The starting design, an 81-residue helical minibinder, sat against a surface formed mainly by strands of the single-strand binding family protein from Mycoplasma feriruminatoris. All structures were predicted, and every outcome was computed from those models rather than measured.

Target sequence: MNSITLIGQIQGNARLIDTSKDKTINFYEFILKVPRENHIKGEQEYDYFVIKHMINVLQEKFNLYDKTTIVVQGTIESHLFDDNIRSAEYDVWVEKIIYLTTRKTTQ

Starting design: SIIESALRYLEGLIRAQQAAEEEDDPEVREFYKKYDVEKFLRAWDKATPEIREAGLELLDEYAAEYPEAVKIFREALAAKQ

The predicted pose of the binder on its target:
């Protein structure tokens, strides 16, 4: 069991990467821009994370818009391509999102 | 199987890159292109010849439906060798 917490701002709108067969679940990815704590007097440095989230369209309103500030509570998951060489790729999955700002104002 | 898992991973990258082409912000679009291409090339470098051959067939299979995504990955492979 693992847990990850990230606080940051969504950069760009979330991209829809897949849908369930019955179209009740949409699979999204989005970029979360997270300020680094080790900054100095210069420009703020950021970490950029690609976050995955499943949204049941009957249970959750879509709110993953550009510039929205959120807290992501989730898990990190590894993938191994272990035919010949062990290596890990990592995905961050949302378990819960807390929205700290309203979505981007429409023009 | 491992081959099926690897192909599902590569298919996911093709779909994700196709979705990124719809992004209006060029900085975000370029970020996803780099992100997806790097993941694709890392997977390719670790793949067996059997998985690579199946991966090329997968790109051919998607070429009509997702032409821009397939083009990006083919160009990435060509630039690598």
């Amino acid at each position: 069991m693992n847990s990850i917490t990230l606080i940051g701002q969504i950069q760009g709108n979330a991209r829809l990467i897949d849908t369930s067969k019955d179209k009740t679940i949409n699979f999204y990815e989005f970029i979360l821009k997270v300020p680094r704590e080790n900054h100095i007097k210069g420009e703020q440095e950021y970490d950029y994370f690609v976050i995955k989230h499943m949204i049941n369209v009957l249970q959750e309103k879509f709110n993953l818009y550009d510039k929205t500030t959120i807290v992501v509570q989730g898990t990190i998951e590894s993938h191994l391509f272990d035919d010949n060489i062990r290596s890990a790729e990592y995905d961050v999955w949302v378990e819960k999102i807390i929205y700290l700002t309203t979505r981007k104002t429409t023009q | 199987s491992i081959i099926e898992s690897a192909l599902r991973y590569l298919e996911g990258l093709i779909r994700a890159q196709q979705a990124a082409e719809e992004e209006d912000d060029p900085e975000v679009r370029e970020f996803y292109k780099k992100y997806d291409v790097e993941k694709f090339l890392r997977a390719w470098d670790k793949a067996t010849p059997e998985i690579r051959e199946a991966g090329l067939e997968l790109l051919d299979e998607y070429a009509a439906e997702y032409p821009e995504a397939v083009k990006i990955f083919r160009e990435a492979l060509a630039a690598k060798q």

Helix 2 supplied most of the interface. Its Phe31, Tyr32 and Tyr35 covered a patch around target Ile31 and Val50. Binder Asp36 formed a salt bridge with target Arg15, binder Lys39 with target Asp91, and binder Arg42 and Lys46 with target Glu89. Binder Tyr9 and Ala43 rested against Phe81 in a target loop.

The first mutant combined Arg42→Tyr and Lys46→Gln in helix 2, where both original residues paired with target Glu89 and the lysine also touched target Ser87. Predicted affinity fell sharply relative to the starting design. The mutant could not be placed reliably, possibly because it had lost the positive charges that complemented the glutamate.

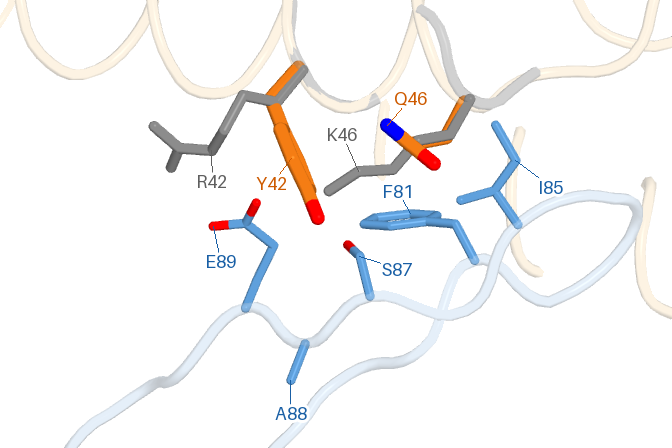
Arg42→Tyr and Lys46→Gln laid onto the earlier pose near target Ser87 and Glu89, with old side chains gray, new ones orange and target residues blue. The close-ups each come from a single predicted structure, whose polar contacts are dashed; a bond that most other predictions lack is treated as absent in the text.

Lys39→Arg changed the helix 2 partner of target Asp91, and the accompanying Thr48→Ser changed a loop residue with no consistent target contact. Predicted affinity rose, and this mutant became the running best. Arg39 bridged to target Glu29 and lay against target Val50, despite approaching the positive target Arg15. Ser48 made a backbone-to-backbone hydrogen bond with target Phe81 and touched target Asp82, while binder Arg15 and Tyr32 gained hydrogen bonds to the target backbone. Either substitution could have contributed.

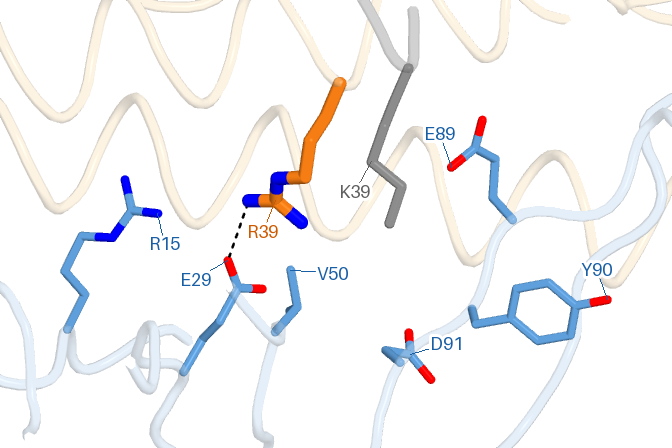
Lys39→Arg with target Arg15, Glu29, Val50 and Asp91.

In helix 1, Gln17→Ile replaced a residue that only grazed target Arg15. The mutant was expected to be a weaker binder than the running best. Ile17 found no lasting contact, and binder Arg15 lost its hydrogen bond to the backbone of target Ile17, suggesting a disturbance in how this stretch of helix sat.

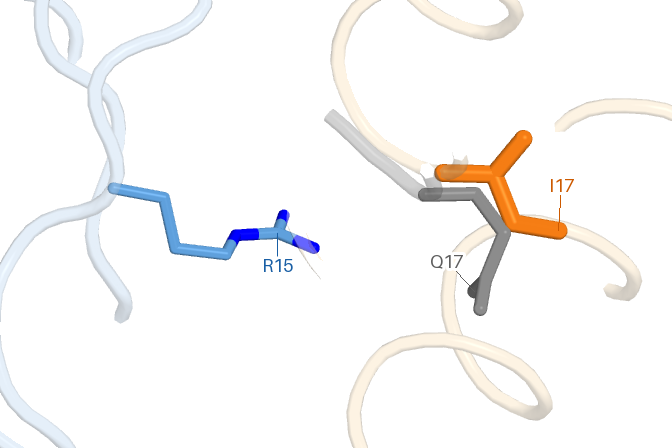
Gln17→Ile with target Arg15.

Ala16→Leu enlarged a helix 1 residue whose backbone was hydrogen-bonded to target Arg15. Predicted affinity decreased. Leucine touched target Arg15, Ile17 and Glu29, but that hydrogen bond disappeared, as did those from binder Arg15 and Tyr32 to target Ile17 and Gly12. The added bulk probably prevented the close approach these bonds required.

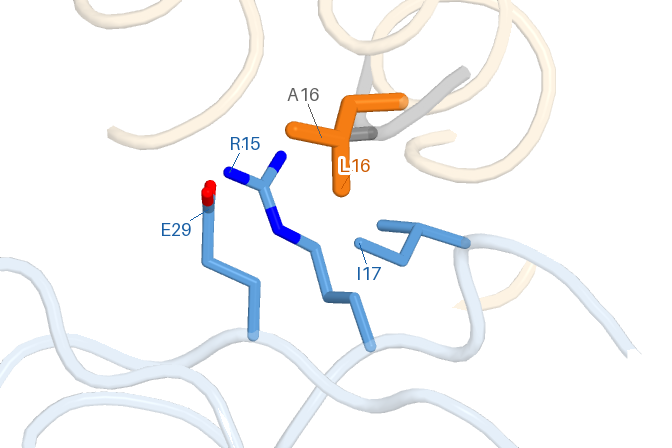
Ala16→Leu with target Arg15, Ile17 and Glu29.

Gln17→Tyr put an aromatic ring in place of the glutamine that brushed target Arg15. The result was a fall in predicted affinity. Like isoleucine, tyrosine made no stable contact and cost binder Arg15 its bond to target Ile17. Glutamine may have supported the local geometry indirectly, although the contacts did not show how.

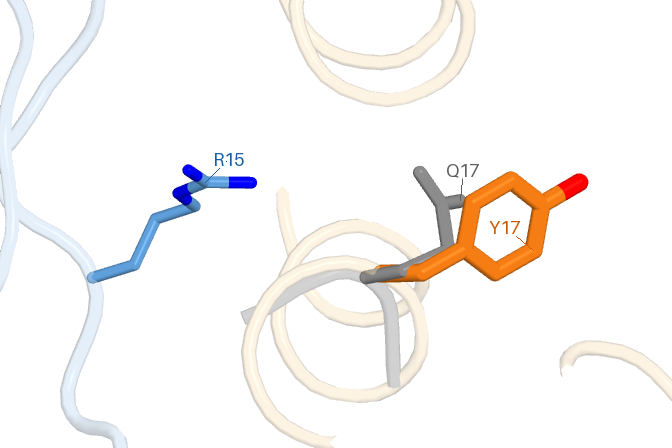
Gln17→Tyr with target Arg15.

Arg39→Lys restored the original residue while keeping Ser48, removing the arginine that met target Glu29 and Val50. Predicted affinity fell. Lysine only skimmed target residues 89 to 91, the binder shifted, and the start of helix 1 lost contact with target His79 and Leu80. This reversal isolated a benefit of arginine, whose longer reach and broad charged group probably suited the site better than positive charge alone.

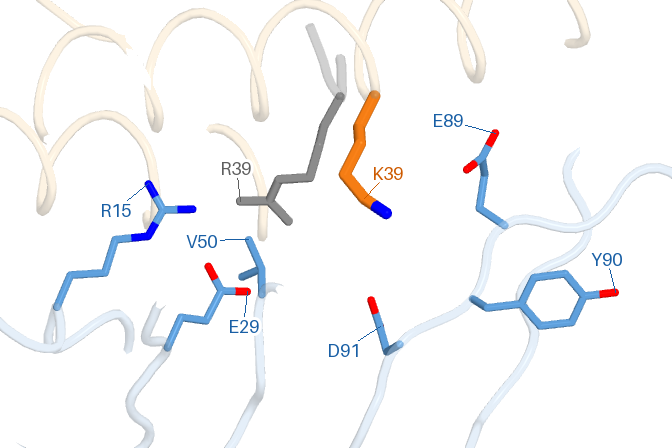
Arg39→Lys with target Glu29, Val50, Glu89 and Asp91.

Arg39→Glu reversed the charge of the same residue facing target Glu29 and Val50. A much weaker binder was expected, and no dependable binding arrangement emerged. Repulsion from target Glu29 and Asp91 was a plausible cause, consistent with the predicted order of arginine, then lysine, then glutamate.

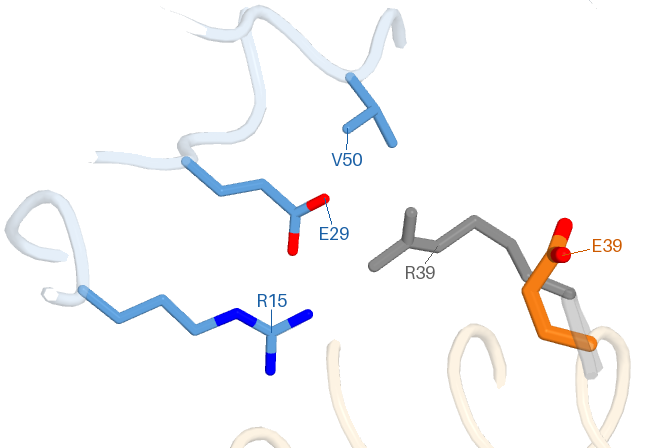
Arg39→Glu with target Arg15, Glu29 and Val50.

The next mutant paired Ala20→Asp, at a helix 1 position in faint contact with target Arg15, with Arg42→Lys, where the arginine lay along target Glu89 and formed a salt bridge with it. Predicted affinity decreased greatly. Asp20 bridged to target Arg15 and Lys42 kept the bridge to target Glu89, but the binder moved and helix 1 lost contacts with target His79 and Leu80. The added salt bridge apparently did not offset the displacement, which could not be assigned to either substitution.

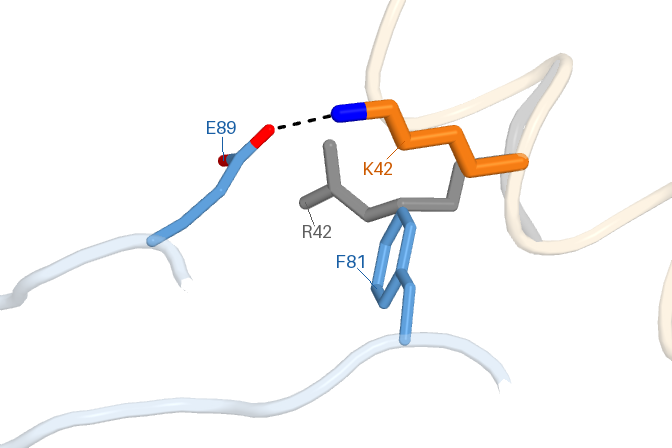
Arg42→Lys with target Phe81 and Glu89, the old binder laid onto the new pose.

Ile2→Asn and Val28→Asp made two hydrophobic positions polar. In the running best, Ile2 of helix 1 rested on target Leu80, and Val28 of helix 2 had no persistent partner. Predicted affinity increased, and both substitutions were carried forward. Asn2 still touched target Leu80, while Asp28 lay near the similarly charged target Asp66, so the contacts did not explain the gain.

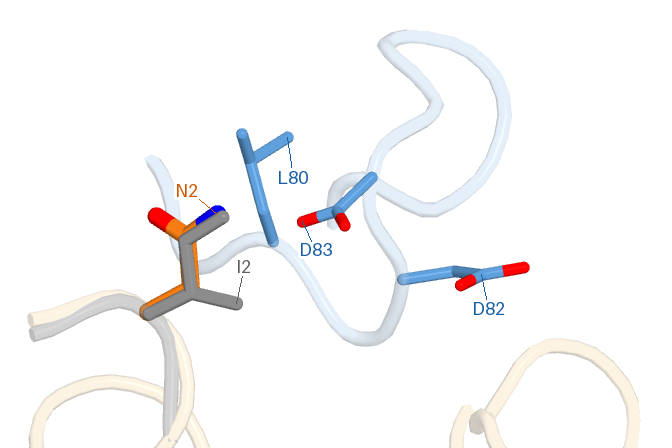
Ile2→Asn with target Leu80, Asp82 and Asp83.

Ala16→Thr and Ala43→Ile introduced branched side chains at the alanines beside target Arg15 and Phe81, respectively. This mutant was expected to bind more weakly. Thr16 kept the backbone hydrogen bond and added one to target Glu29, and Ile43 touched target Phe81 and Glu89. However, binder Ser5, Tyr9 and Leu10 each lost a contact, suggesting that extra volume at one or both sites unseated helix 1.

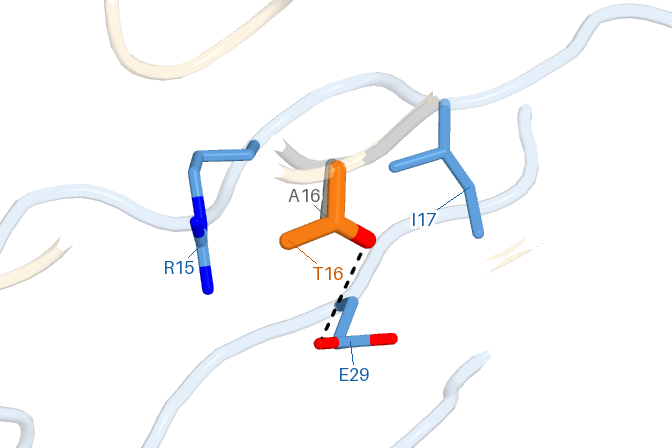
Ala16→Thr with target Arg15, Ile17 and Glu29.

Near the start of helix 1, Asn2→Ser altered the residue on target Leu80, and Ser5→Glu replaced a serine hydrogen-bonded to target His79 through both backbone and side chain. There was a large fall in predicted affinity, and the binder's placement became uncertain. Glutamate may have been too long to reproduce serine's close bonding, though its effect was not separated from that at position 2.

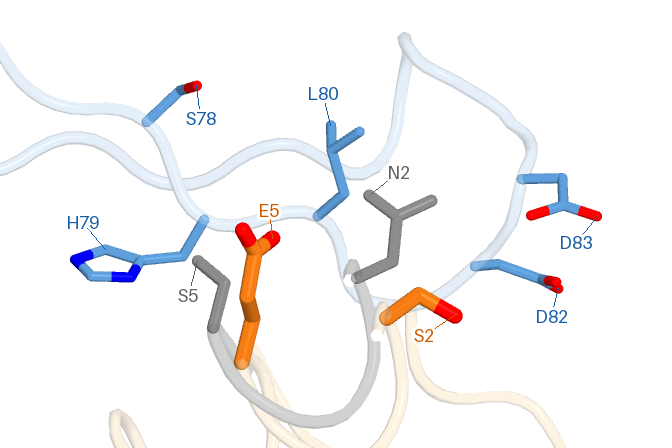
Asn2→Ser and Ser5→Glu with target His79, Leu80 and Asp82.

Asp36→Tyr and Ala43→Lys were tested together in helix 2. The aspartate had paired with target Arg15 while lying near target Glu29, and the alanine had sat against target Phe81. Predicted affinity fell steeply, with no well-defined complex to examine. Losing the salt bridge, crowding a long charged side chain against the phenyl ring, or both could have been responsible.

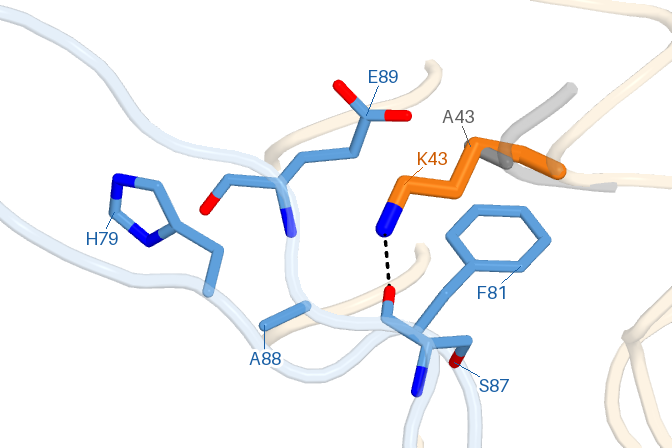
Ala43→Lys with target His79, Phe81 and Glu89.

Tyr32→Phe removed the hydroxyl from a helix 2 residue that hydrogen-bonded to the backbone of target Gln11, Gly12 and Asn13 and lay against target Gly12, Arg15 and Ile31. The mutant was expected to be a stronger binder and became the running best. Phenylalanine retained the packing without the hydrogen bonds. The ring therefore seemed to be the useful part, and the hydroxyl's bonds may not have repaid the cost of removing it from water.

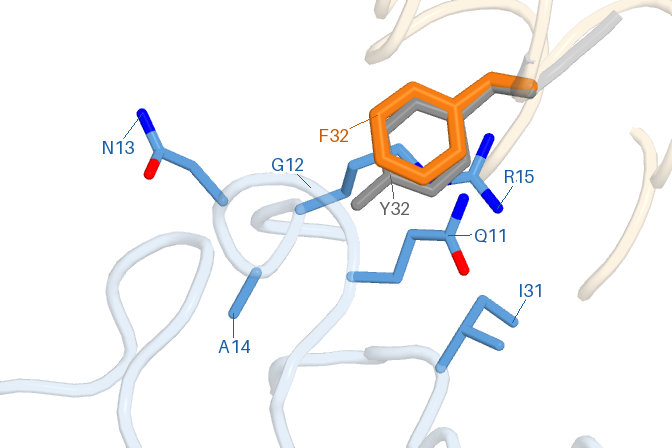
Tyr32→Phe with target Gln11, Gly12, Asn13, Arg15 and Ile31.

Asn2→Gln lengthened the side chain on target Leu80, while Ile51→Val shortened a helix 3 side chain on target Phe81. Predicted affinity decreased. Both contacts persisted and Gln2 also reached target Asp82, but binder Lys46 no longer lay closely against target Glu89. Looser packing around target Phe81 was one possible, unconfirmed explanation.

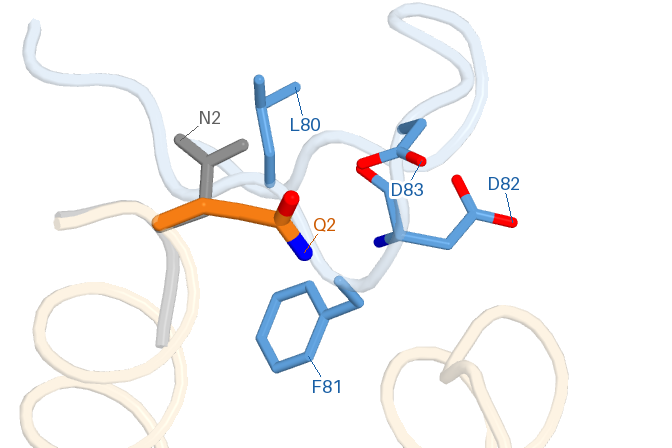
Asn2→Gln with target Leu80, Phe81 and Asp82.

Arg15→Asn was combined with Glu68→Asn. Binder Arg15, in helix 1, had lain against target Ile17, bonded to its backbone and formed a salt bridge with target Asp18, whereas Glu68 in helix 4 had no regular target contact. The decrease in predicted affinity was large. Asn15 kept only the packing against target Ile17, so the loss of arginine's reach and charge was the likelier cause.

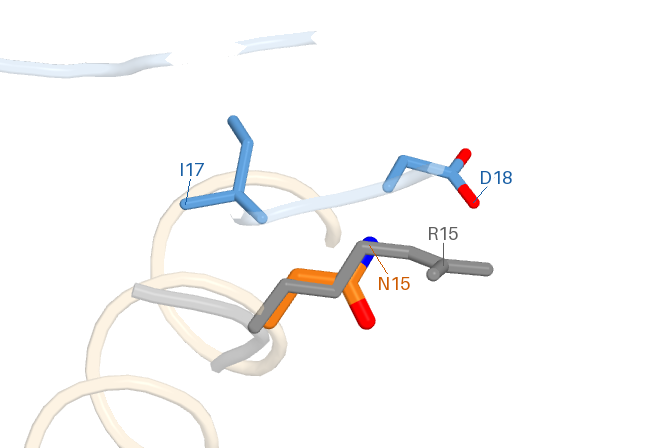
Arg15→Asn with target Ile17 and Asp18.

Arg15→Asn was also paired with Ala16→Ser, changing both the arginine that engaged target Ile17 and Asp18 and the alanine whose backbone bonded to target Arg15. A far weaker binder was expected. Ser16 added a side-chain hydrogen bond to target Arg15, but Asn15 scarcely reached its neighbours, and binder Phe32 and Tyr35 lost some packing. The large decline in both Asn15 mutants pointed to the arginine, although it was never replaced alone.

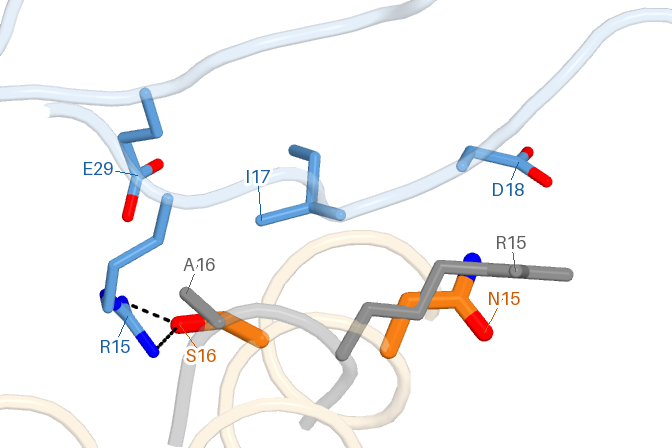
Arg15→Asn and Ala16→Ser with target Arg15, Ile17, Asp18 and Glu29.

The best design overall carried Ile2→Asn, Val28→Asp, Tyr32→Phe, Lys39→Arg and Thr48→Ser. Its interface was modelled with confidence, and its predicted affinity was far above that of the starting design.

Final design: SNIESALRYLEGLIRAQQAAEEEDDPEDREFFKKYDVERFLRAWDKASPEIREAGLELLDEYAAEYPEAVKIFREALAAKQ

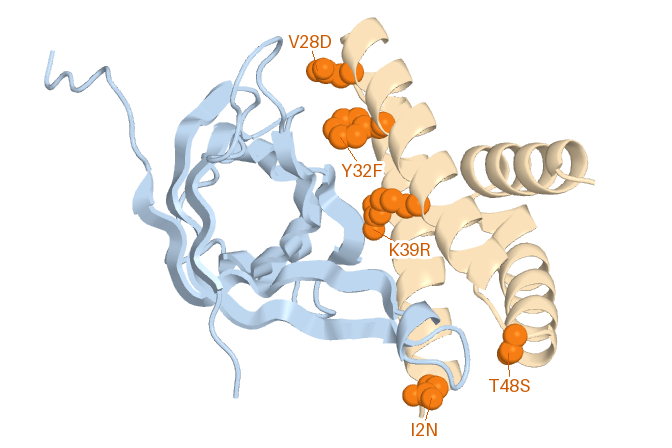
The whole final complex, with the target pale blue, the binder pale orange and side chains that differ from the start as orange spheres.

Against this target, the predictions favored two hydrophobic patches flanked by charge pairs. Binder Phe31, Phe32 and Tyr35 covered the area around target Ile31, with phenylalanine preferred to tyrosine at position 32, while binder Ala6, Tyr9, Leu10, Ala43, Ala47 and Ile51 surrounded target Phe81. Long basic side chains suited the target's acidic residues: Arg15 for target Asp18, Arg39 for target Glu29, and Arg42 and Lys46 for target Glu89. Binder Asp36 complemented target Arg15. Among these charged positions, only the preference for arginine at 39 was shown by single substitutions.

The predictions also favored small residues where the binder's backbone came close to the target, as at Ser5, Ala16 and Ser48, along with glutamine at position 17. They argued against added bulk at positions 16 and 43, acidic residues at 5 and 39, and removal of the basic side chains, though much of this evidence came from paired substitutions. New local contacts did not raise predicted affinity when they came at the expense of the existing hydrogen bonds along helix 1.